# Tuning a helical minibinder against a fish PDZ domain

The target is a PDZ domain-containing protein from a teleost fish, and the sequence here may be just one domain of it.

Target sequence: MGTGDYICVTVHGGAPWGFSLREGEGDAYRRLQVYQVEGGGHASLAGICEGDEVVSLNGESCGELSLPKAYALIDASVDCLQLLVKR

The site spans strand and loop residues. The target's strands supply Y6, C8, Q82, L83 and L84, with S56 nearby. Its loops add R30 and R31, and a polar stretch from G59 to E64.

The binder is a helical minibinder of 90 residues.

Starting design: QRLKLLKVLREEFEEYASEFAERIASGGAEEAREILSSEDFNTMMNMFDYLYNEPPAEEEFSEEEEELFKKMKQLFREITNELFEALRNQ

Here is the predicted structure of the unmutated complex.
């Protein structure tokens, strides 16, 4: 029996945010994961790590978000992007 | 059957969310971080995740079931906002 490690990450600076997302495989088919993080980019400086499971974007649960809808939400973000991740 | 389960889950989710909100209000950033690593928070998140992964999507939700989901989604937004607010000035 373990606890999950959830982390609130706020990325500042606007686009480009410096990370990409992918859908999980197999049993995680509706889960979004951080795929690539640009070194020295906004997401990297905020502490986003490759492999982080994205649980929420700007308060929206990612259980309802397809990958295109998640990117649309990210693209609509101007000054900051709030991610709840499970690491 | 499904409606009864959703009512129970909504009530439990509300209790967790309310308790966390009170703790964050009194304890600020330190309490928010403790909540995020806690077993209780993980339990609340698993309950929320369970609701989104229940089959089948082919069966439409009733108005009452949709309202229960809407309320749980609103509570989720509220608790995440409070967590982010508490941690803003780190």
């Amino acid at each position: 029996m373990g606890t999950g490690d959830y982390i609130c990450v706020t990325v500042h600076g606007g686009a480009p945010w410096g990370f990409s997302l992918r859908e999980g495989e197999g049993d995680a088919y509706r889960r979004l994961q951080v795929y690539q993080v640009e070194g020295g980019g906004h997401a990297s400086l905020a502490g986003i790590c490759e492999g982080d499971e994205v649980v929420s974007l700007n308060g929206e649960s990612c259980g309802e978000l397809s990958l295109p809808k998640a990117y649309a939400l990210i693209d609509a973000s101007v000054d900051c992007l709030q991610l709840l991740v499970k690491r | 059957q499904r409606l009864k389960l959703l009512k129970v889950l909504r009530e439990e989710f509300e209790e967790y969310a309310s308790e966390f909100a009170e703790r964050i209000a009194s304890g600020g950033a330190e309490e928010a971080r403790e909540i995020l690593s806690s077993e209780d928070f993980n339990t609340m998140m698993n309950m929320f995740d369970y609701l989104y992964n229940e089959p089948p999507a082919e069966e439409e939700f009733s108005e009452e079931e949709e309202e229960l989901f809407k309320k749980m989604k609103q509570l989720f937004r509220e608790i995440t906002n409070e967590l982010f607010e508490a941690l803003r000035n780190q």

Every structure and outcome below comes from a computational model, so the effects are plausible predictions that no experiment has checked. All changes are in the binder, and each mutant is built on and compared with the working design, the best one up to that point.

## The strand face and the arginine loop

Mutant E39H, D49Q, F84P; predicted target binding is greatly diminished. In the starting design, E39 rests on the target's T3, D49 forms a salt bridge with its R31, and F84 lies across its C8, Q82 and L83. The model cannot place the mutant reliably, so there are no new contacts to read. Glutamine lacks the charge for the salt bridge, and proline removes a ring while probably disturbing helix 4, but the blame cannot be divided.

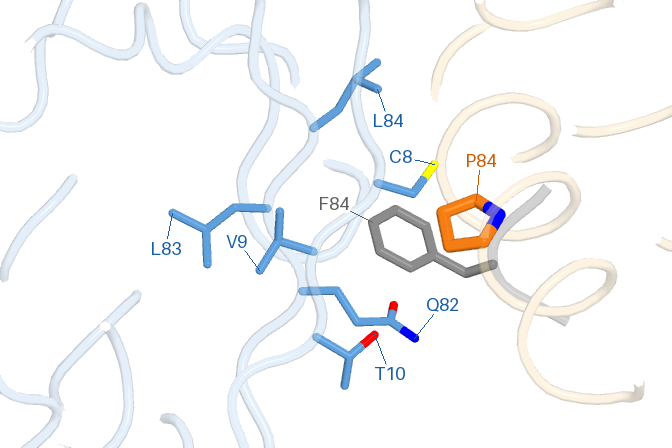
F84P laid onto the earlier design's pose near target C8, Q82 and L83, with the old side chain gray, the new one orange and target residues blue. The close-ups each come from a single predicted structure, whose polar contacts are dashed; some don't hold up in repeat predictions, and the text doesn't count them.

It seems that the N53R variant binds the target more strongly than the starting design in the model. On helix 3, N53 only grazes the target's R30 and R31. The longer arginine brings its positive charge close to R31, which would normally be unfavorable, so the contacts do not explain the gain. N53R is carried forward into the working design.

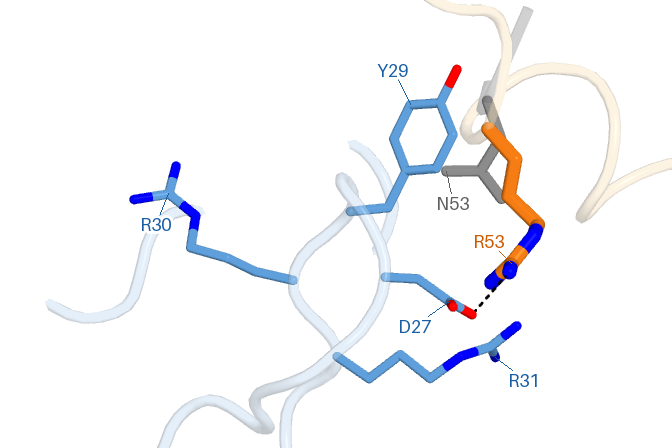
N53R beside target Y29, R30 and R31.

## Positions around the core

Following L68V, the target is predicted to be bound about as well as by the working design. Neither leucine nor valine at this helix 4 position makes a lasting contact with the target, which probably explains the indifference. L68 stays.

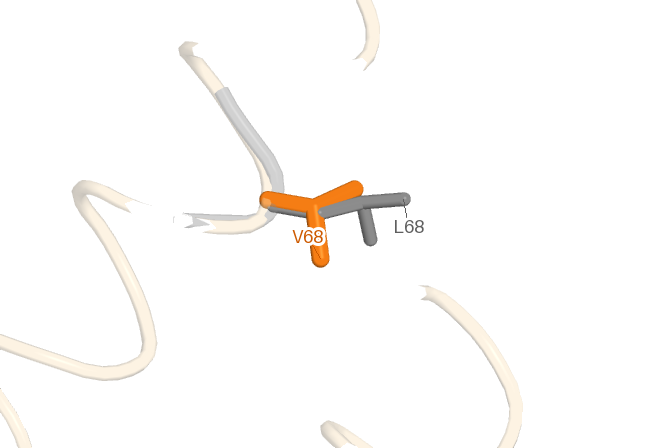
L68V, with no target residue close enough to be drawn.

For N42I, the computed outcome is a binder likely looser than the working design. N42, on helix 3, sits against the target's G2, whereas isoleucine leans on its Y6. Meanwhile the salt bridge from binder D49 to target R31 disappears. The new hydrophobic contact may shift the helix slightly, at the expense of a pairing farther along it.

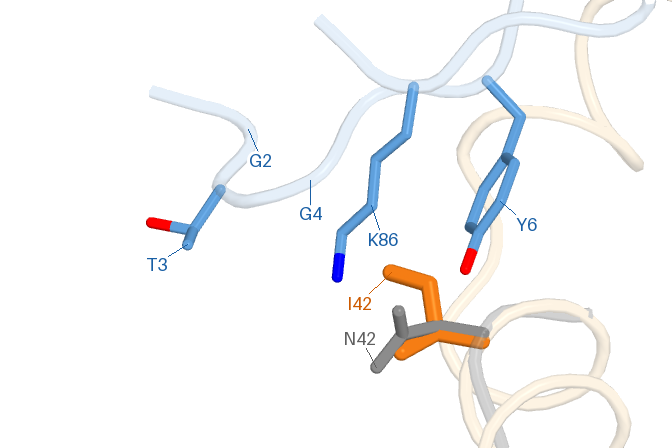
N42I near target G2, T3, G4 and Y6.

## The hydrophobic side chains facing the strands

Mutant R53M, F76T, F84Y; expected target binding falls sharply. Before the changes, R53 lies near the target's R31, F76 covers its S56, S61 and L84, and F84 covers its C8, Q82 and L83. Afterwards no dependable complex emerges. Threonine is much too small to replace a phenyl ring, tyrosine brings a hydroxyl to a largely nonpolar contact, and methionine undoes the earlier arginine change. Any of these could contribute.

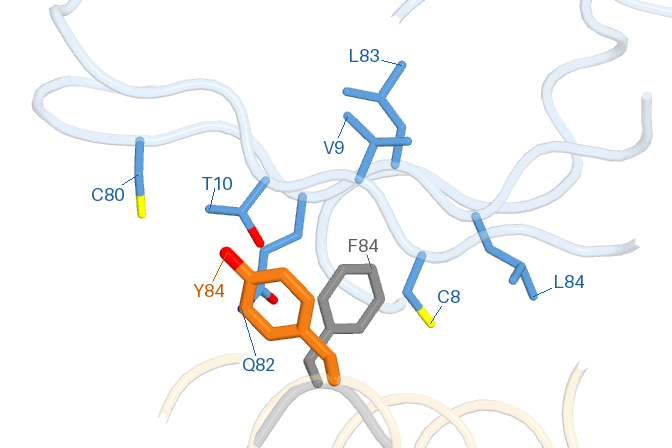
F84Y laid onto the earlier design's pose, near target C8, T10, Q82 and L83.

The Y52H, K73H, F84W variant appears, in the model, to bind far less strongly than the working design. Y52 lies against the target's G63 and E64, and histidine keeps only G63. K73 has a salt bridge to target E64, which H73 replaces with a hydrogen bond and packing. W84 holds on to target C8 and Q82 and hydrogen-bonds to T10, but loses L83.

Elsewhere, binder F76 leaves target L84, binder R77 leaves target G59, and binder D49 comes near the like charge of target E53. The new hydrogen bonds evidently do not compensate for what looks like a displaced helix 4, though no single change can be held responsible.

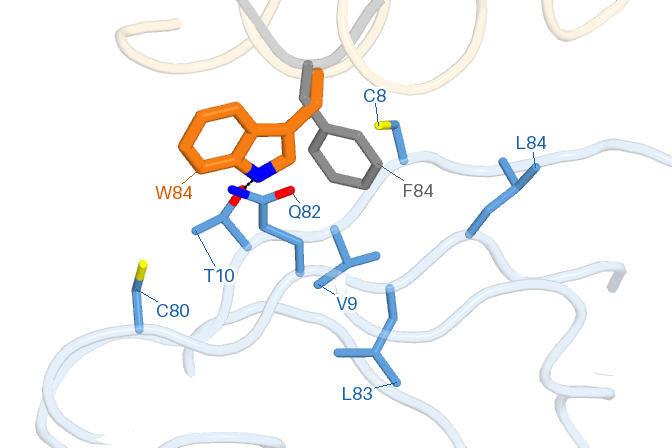
F84W among target C8, T10, Q82 and L83.

Following L36Y, M45W and K73N, the target is predicted to be bound much worse than by the working design. L36, on helix 2, normally touches the target's Y6 and C8, M45 also meets Y6, and K73 pairs with its E64. The mutant has no well-defined position on the target. Two bulky aromatics may overcrowd the space around Y6, while asparagine gives up the charge that suits E64.

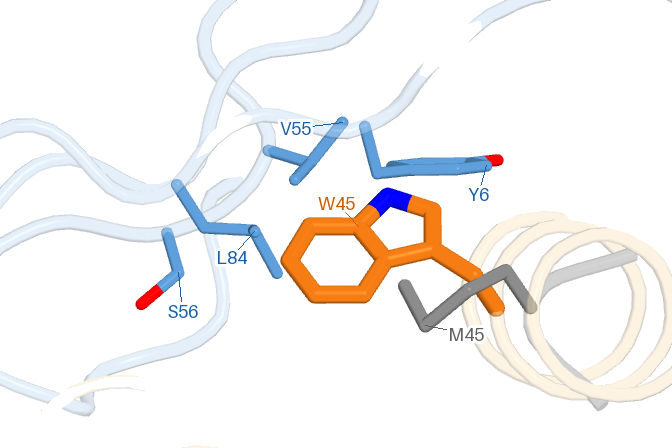
M45W laid onto the earlier design's pose, near target Y6, V55, S56 and L84.

For F84N alone, the computed outcome is a binder likely far looser than the working design. The phenyl ring that covers the target's C8, Q82 and L83 becomes a small polar amide, and the model no longer settles on a complex. This mutant isolates position 84, and it suggests that the ring is an anchor.

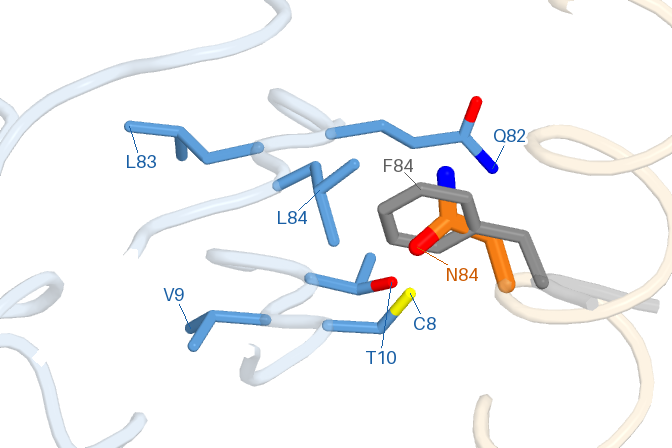
F84N beside target C8, Q82 and L83.

Mutant L36A; predicted target binding is severely reduced. Leucine reaches the target's Y6 and C8, and with only a methyl group in its place the docking becomes uncertain. The lost bulk probably matters to that contact, and it may also help support the neighboring binder side chains.

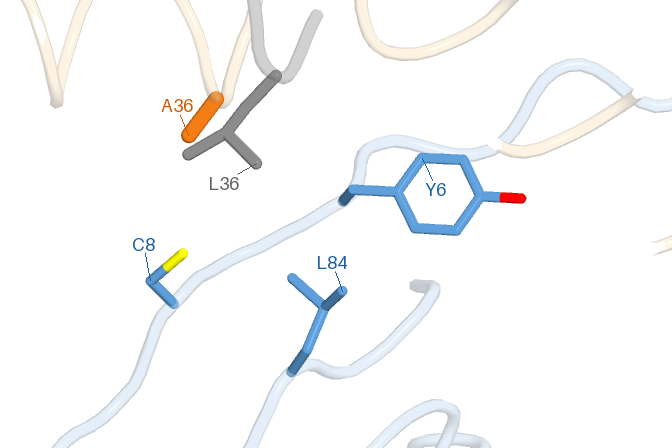
L36A near target Y6, C8 and L84.

It seems from the model that the M45S, N46Q, F76W variant binds far more weakly than the working design. S45 stays against the target's Y6, as methionine does, and adds a hydrogen bond to it. Position 46 has no stable contact before or after. Compared with phenylalanine, W76 keeps target L84 but trades S56 and S61 for V55.

The surroundings rearrange too: binder F41 reaches target L84, binder N42 meets and hydrogen-bonds to target Y6, and binder R77 loses target G59. A smaller side chain on helix 3 and a larger one on helix 4 may together reseat the binder in a poorer fit.

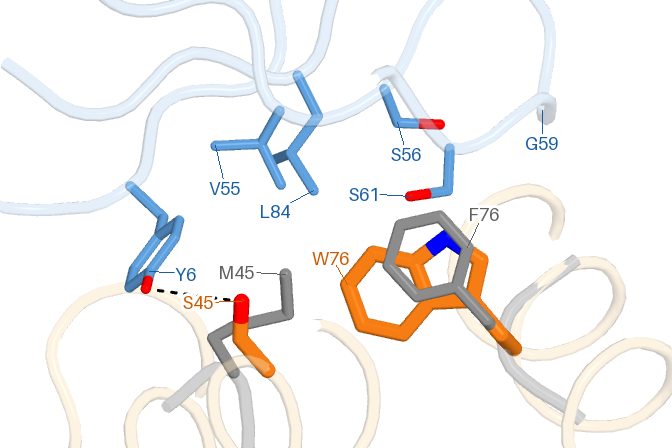
F76W and M45S with target Y6, V55, S56, S61 and L84.

## The loop from S61 to E64

Following Y52E, P56A and F69K, the target is predicted to be bound better than by the working design. Y52 simply lies against the target's G63 and E64. Glutamate keeps that packing and hydrogen-bonds to target S61 and the backbone of G63, although it sits near the negative charge of E64. F69 has no regular contact, but K69 forms a salt bridge with that same E64. Position 56, in a binder loop, stays out of contact.

Binder R53 also gains a hydrogen bond to the backbone of target R30, while approaching that residue's positive charge. Polar partners plausibly suit these loops, and K69 may offset the repulsion between the glutamates, but the credit belongs to the set. All three changes join the working design.

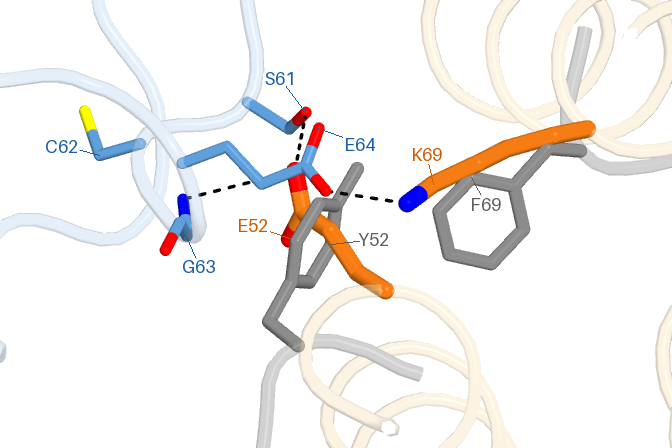
Y52E and F69K beside target S61, C62, G63 and E64.

## Around C8 and Y6

For R53E, L83E and F84I together, the computed outcome is a binder likely much looser than the working design. R53 is by now hydrogen-bonded to the target's R30 backbone and rests on its R31 and G63. Binder L83 just brushes target C8, beside the patch that F84 covers. The mutant yields no trustworthy placement. Isoleucine is hydrophobic but lacks the flat ring, and E83 would put a charge next to a nonpolar contact. Any attraction between E53 and the target's arginines fails to rescue the combination.

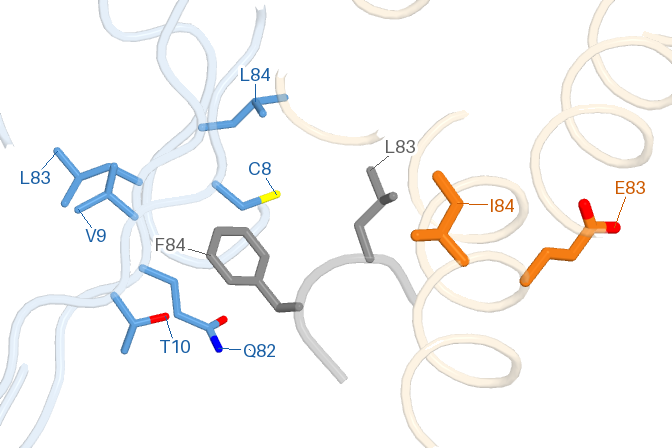
F84I and L83E laid onto the earlier design's pose, near target C8, Q82 and L83.

Mutant F41V; modelled target binding is strongly diminished. Valine still touches the target's Y6, as the phenylalanine on helix 3 does, but offers much less surface. Binder R53 also moves away from target R30 and R31 and onto Y29. Merely reaching Y6 seems insufficient, and the size or shape of the ring probably counts.

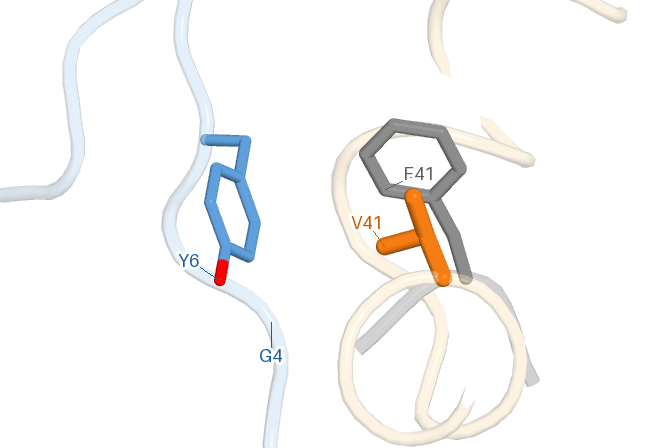
F41V near target G4 and Y6.

The F41N variant likewise seems to bind far less strongly than the working design in the model. Asparagine hardly reaches the target's Y6, and binder R53 is no longer near the charge of target R30. Since a smaller nonpolar residue and a smaller polar one both fare badly, position 41 appears to need a large hydrophobic side chain.

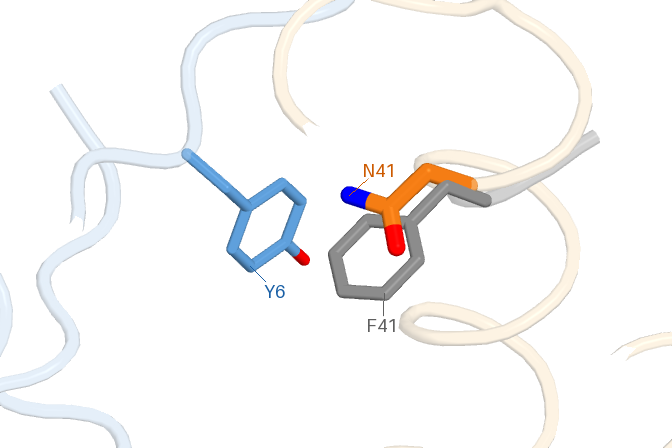
F41N beside target Y6.

## The polar rim

Following S18A, N42H and R77K, the target is predicted to be bound about as well as by the working design. Position 18, on helix 1, has no consistent contact either way. N42 now only skims the target's T3, G4, Y6 and K86, whereas histidine settles on Y6. K77 reproduces the arginine's contact with target G59 and its salt bridge to E60, so either positive side chain may serve.

Among the other shifts, binder E39 meets target M1, binder E52 stops resting on target E64, and binder R53 moves its backbone hydrogen bond from target R30 to Y29. The net effect is neutral, and these changes are not kept.

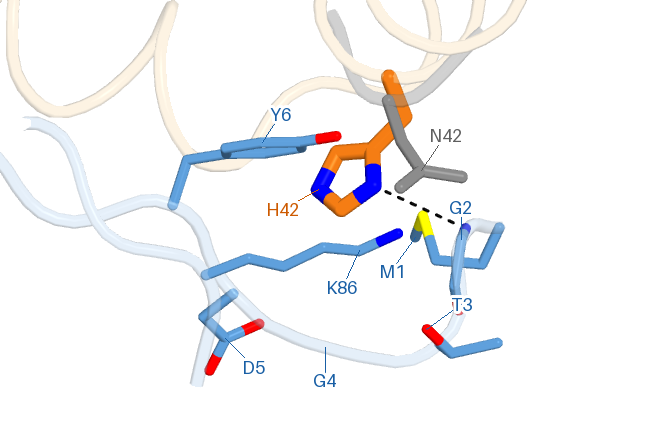
N42H near target T3, G4, Y6 and K86.

For N42Q, E52Q and R53E, the computed outcome is a binder likely looser than the working design. Q42 moves onto the target's Y6, which asparagine only skims. Q52 retains the hydrogen bond to target S61 but loses the glutamate's hold on G63 and E64. E53 makes no lasting contact, despite a charge that should complement the target's R30 and R31, and binder E54 ends up near the like charge of target E64. The loosened grip on both loops is a plausible cause, though the changes are not tested separately.

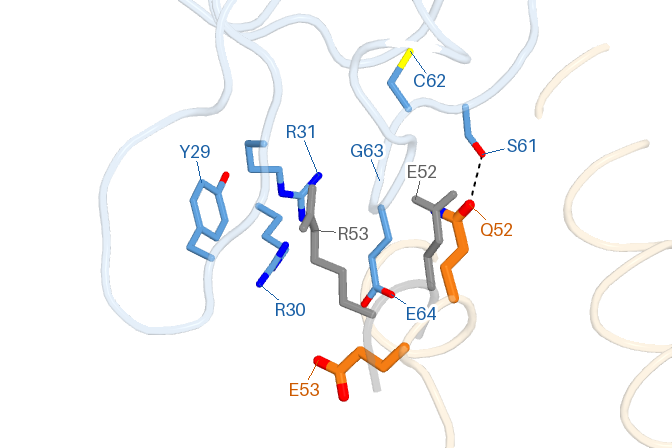
E52Q and R53E with target R30, R31, S61, G63 and E64.

Mutant N46D; predicted target binding is preserved. N46, on helix 3, has only glancing contact with the target's M1, Y6 and K86. Aspartate is equally marginal, near G2 and K86, and forms no salt bridge with the lysine. N46 stays.

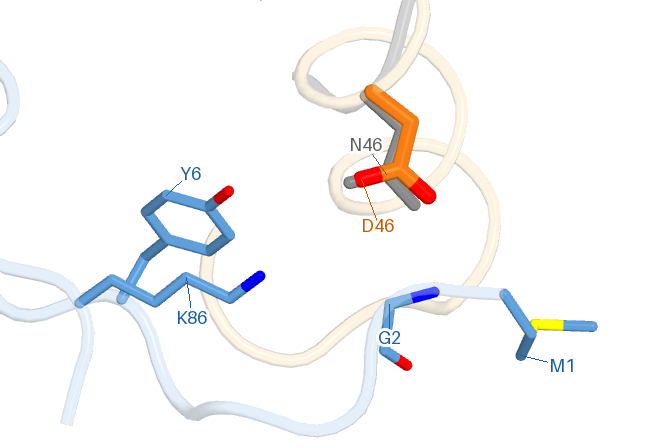
N46D near target M1, G2, Y6 and K86.

## What the target asks of a binder

The best design overall carries N53R together with Y52E, P56A and F69K. It is predicted to bind better than the starting design, and the model is confident of its interface.

Final design: QRLKLLKVLREEFEEYASEFAERIASGGAEEAREILSSEDFNTMMNMFDYLEREPAAEEEFSEEEEELKKKMKQLFREITNELFEALRNQ

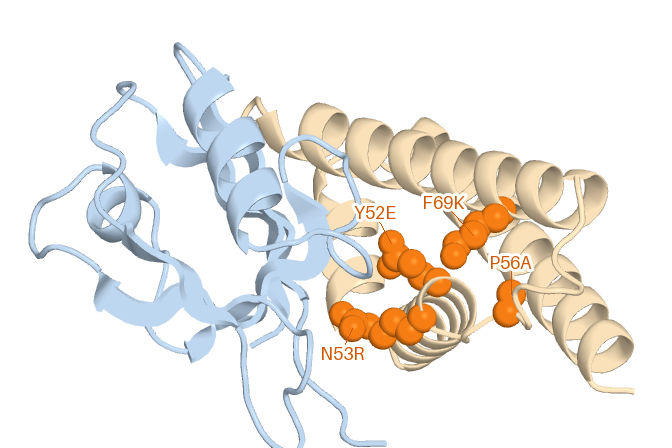
The whole final complex, with the target pale blue, the binder pale orange and the side chains that differ from the start as orange spheres.

On the strand face, the predictions favor substantial hydrophobic side chains: binder L36 against target Y6 and C8, F41 against Y6, and F84 across C8, Q82 and L83. Single changes to smaller residues at each of these positions are very costly in the model. Binder M45 and F76 look worth keeping too, although they are only changed in combinations. Binder F48 on target S61 and L87 on target C8 complete the packing and are untested.

At the loops, the predictions favor polar side chains that can reach a partner. Binder E52 hydrogen-bonds to target S61 and G63, K69 and K73 pair with target E64, R77 or a lysine pairs with target E60, and D49 pairs with target R31. Arginine is favored at binder position 53 despite the target's nearby arginines, so charge alone is a poor guide there.

The predictions argue against shrinking the hydrophobic anchors or adding polarity to them, and no mutant with a larger aromatic on the strand face does well. Extra contact with target Y6 from binder position 42 brings no computed gain, while the conservative changes at binder positions 46 and 68 make little difference.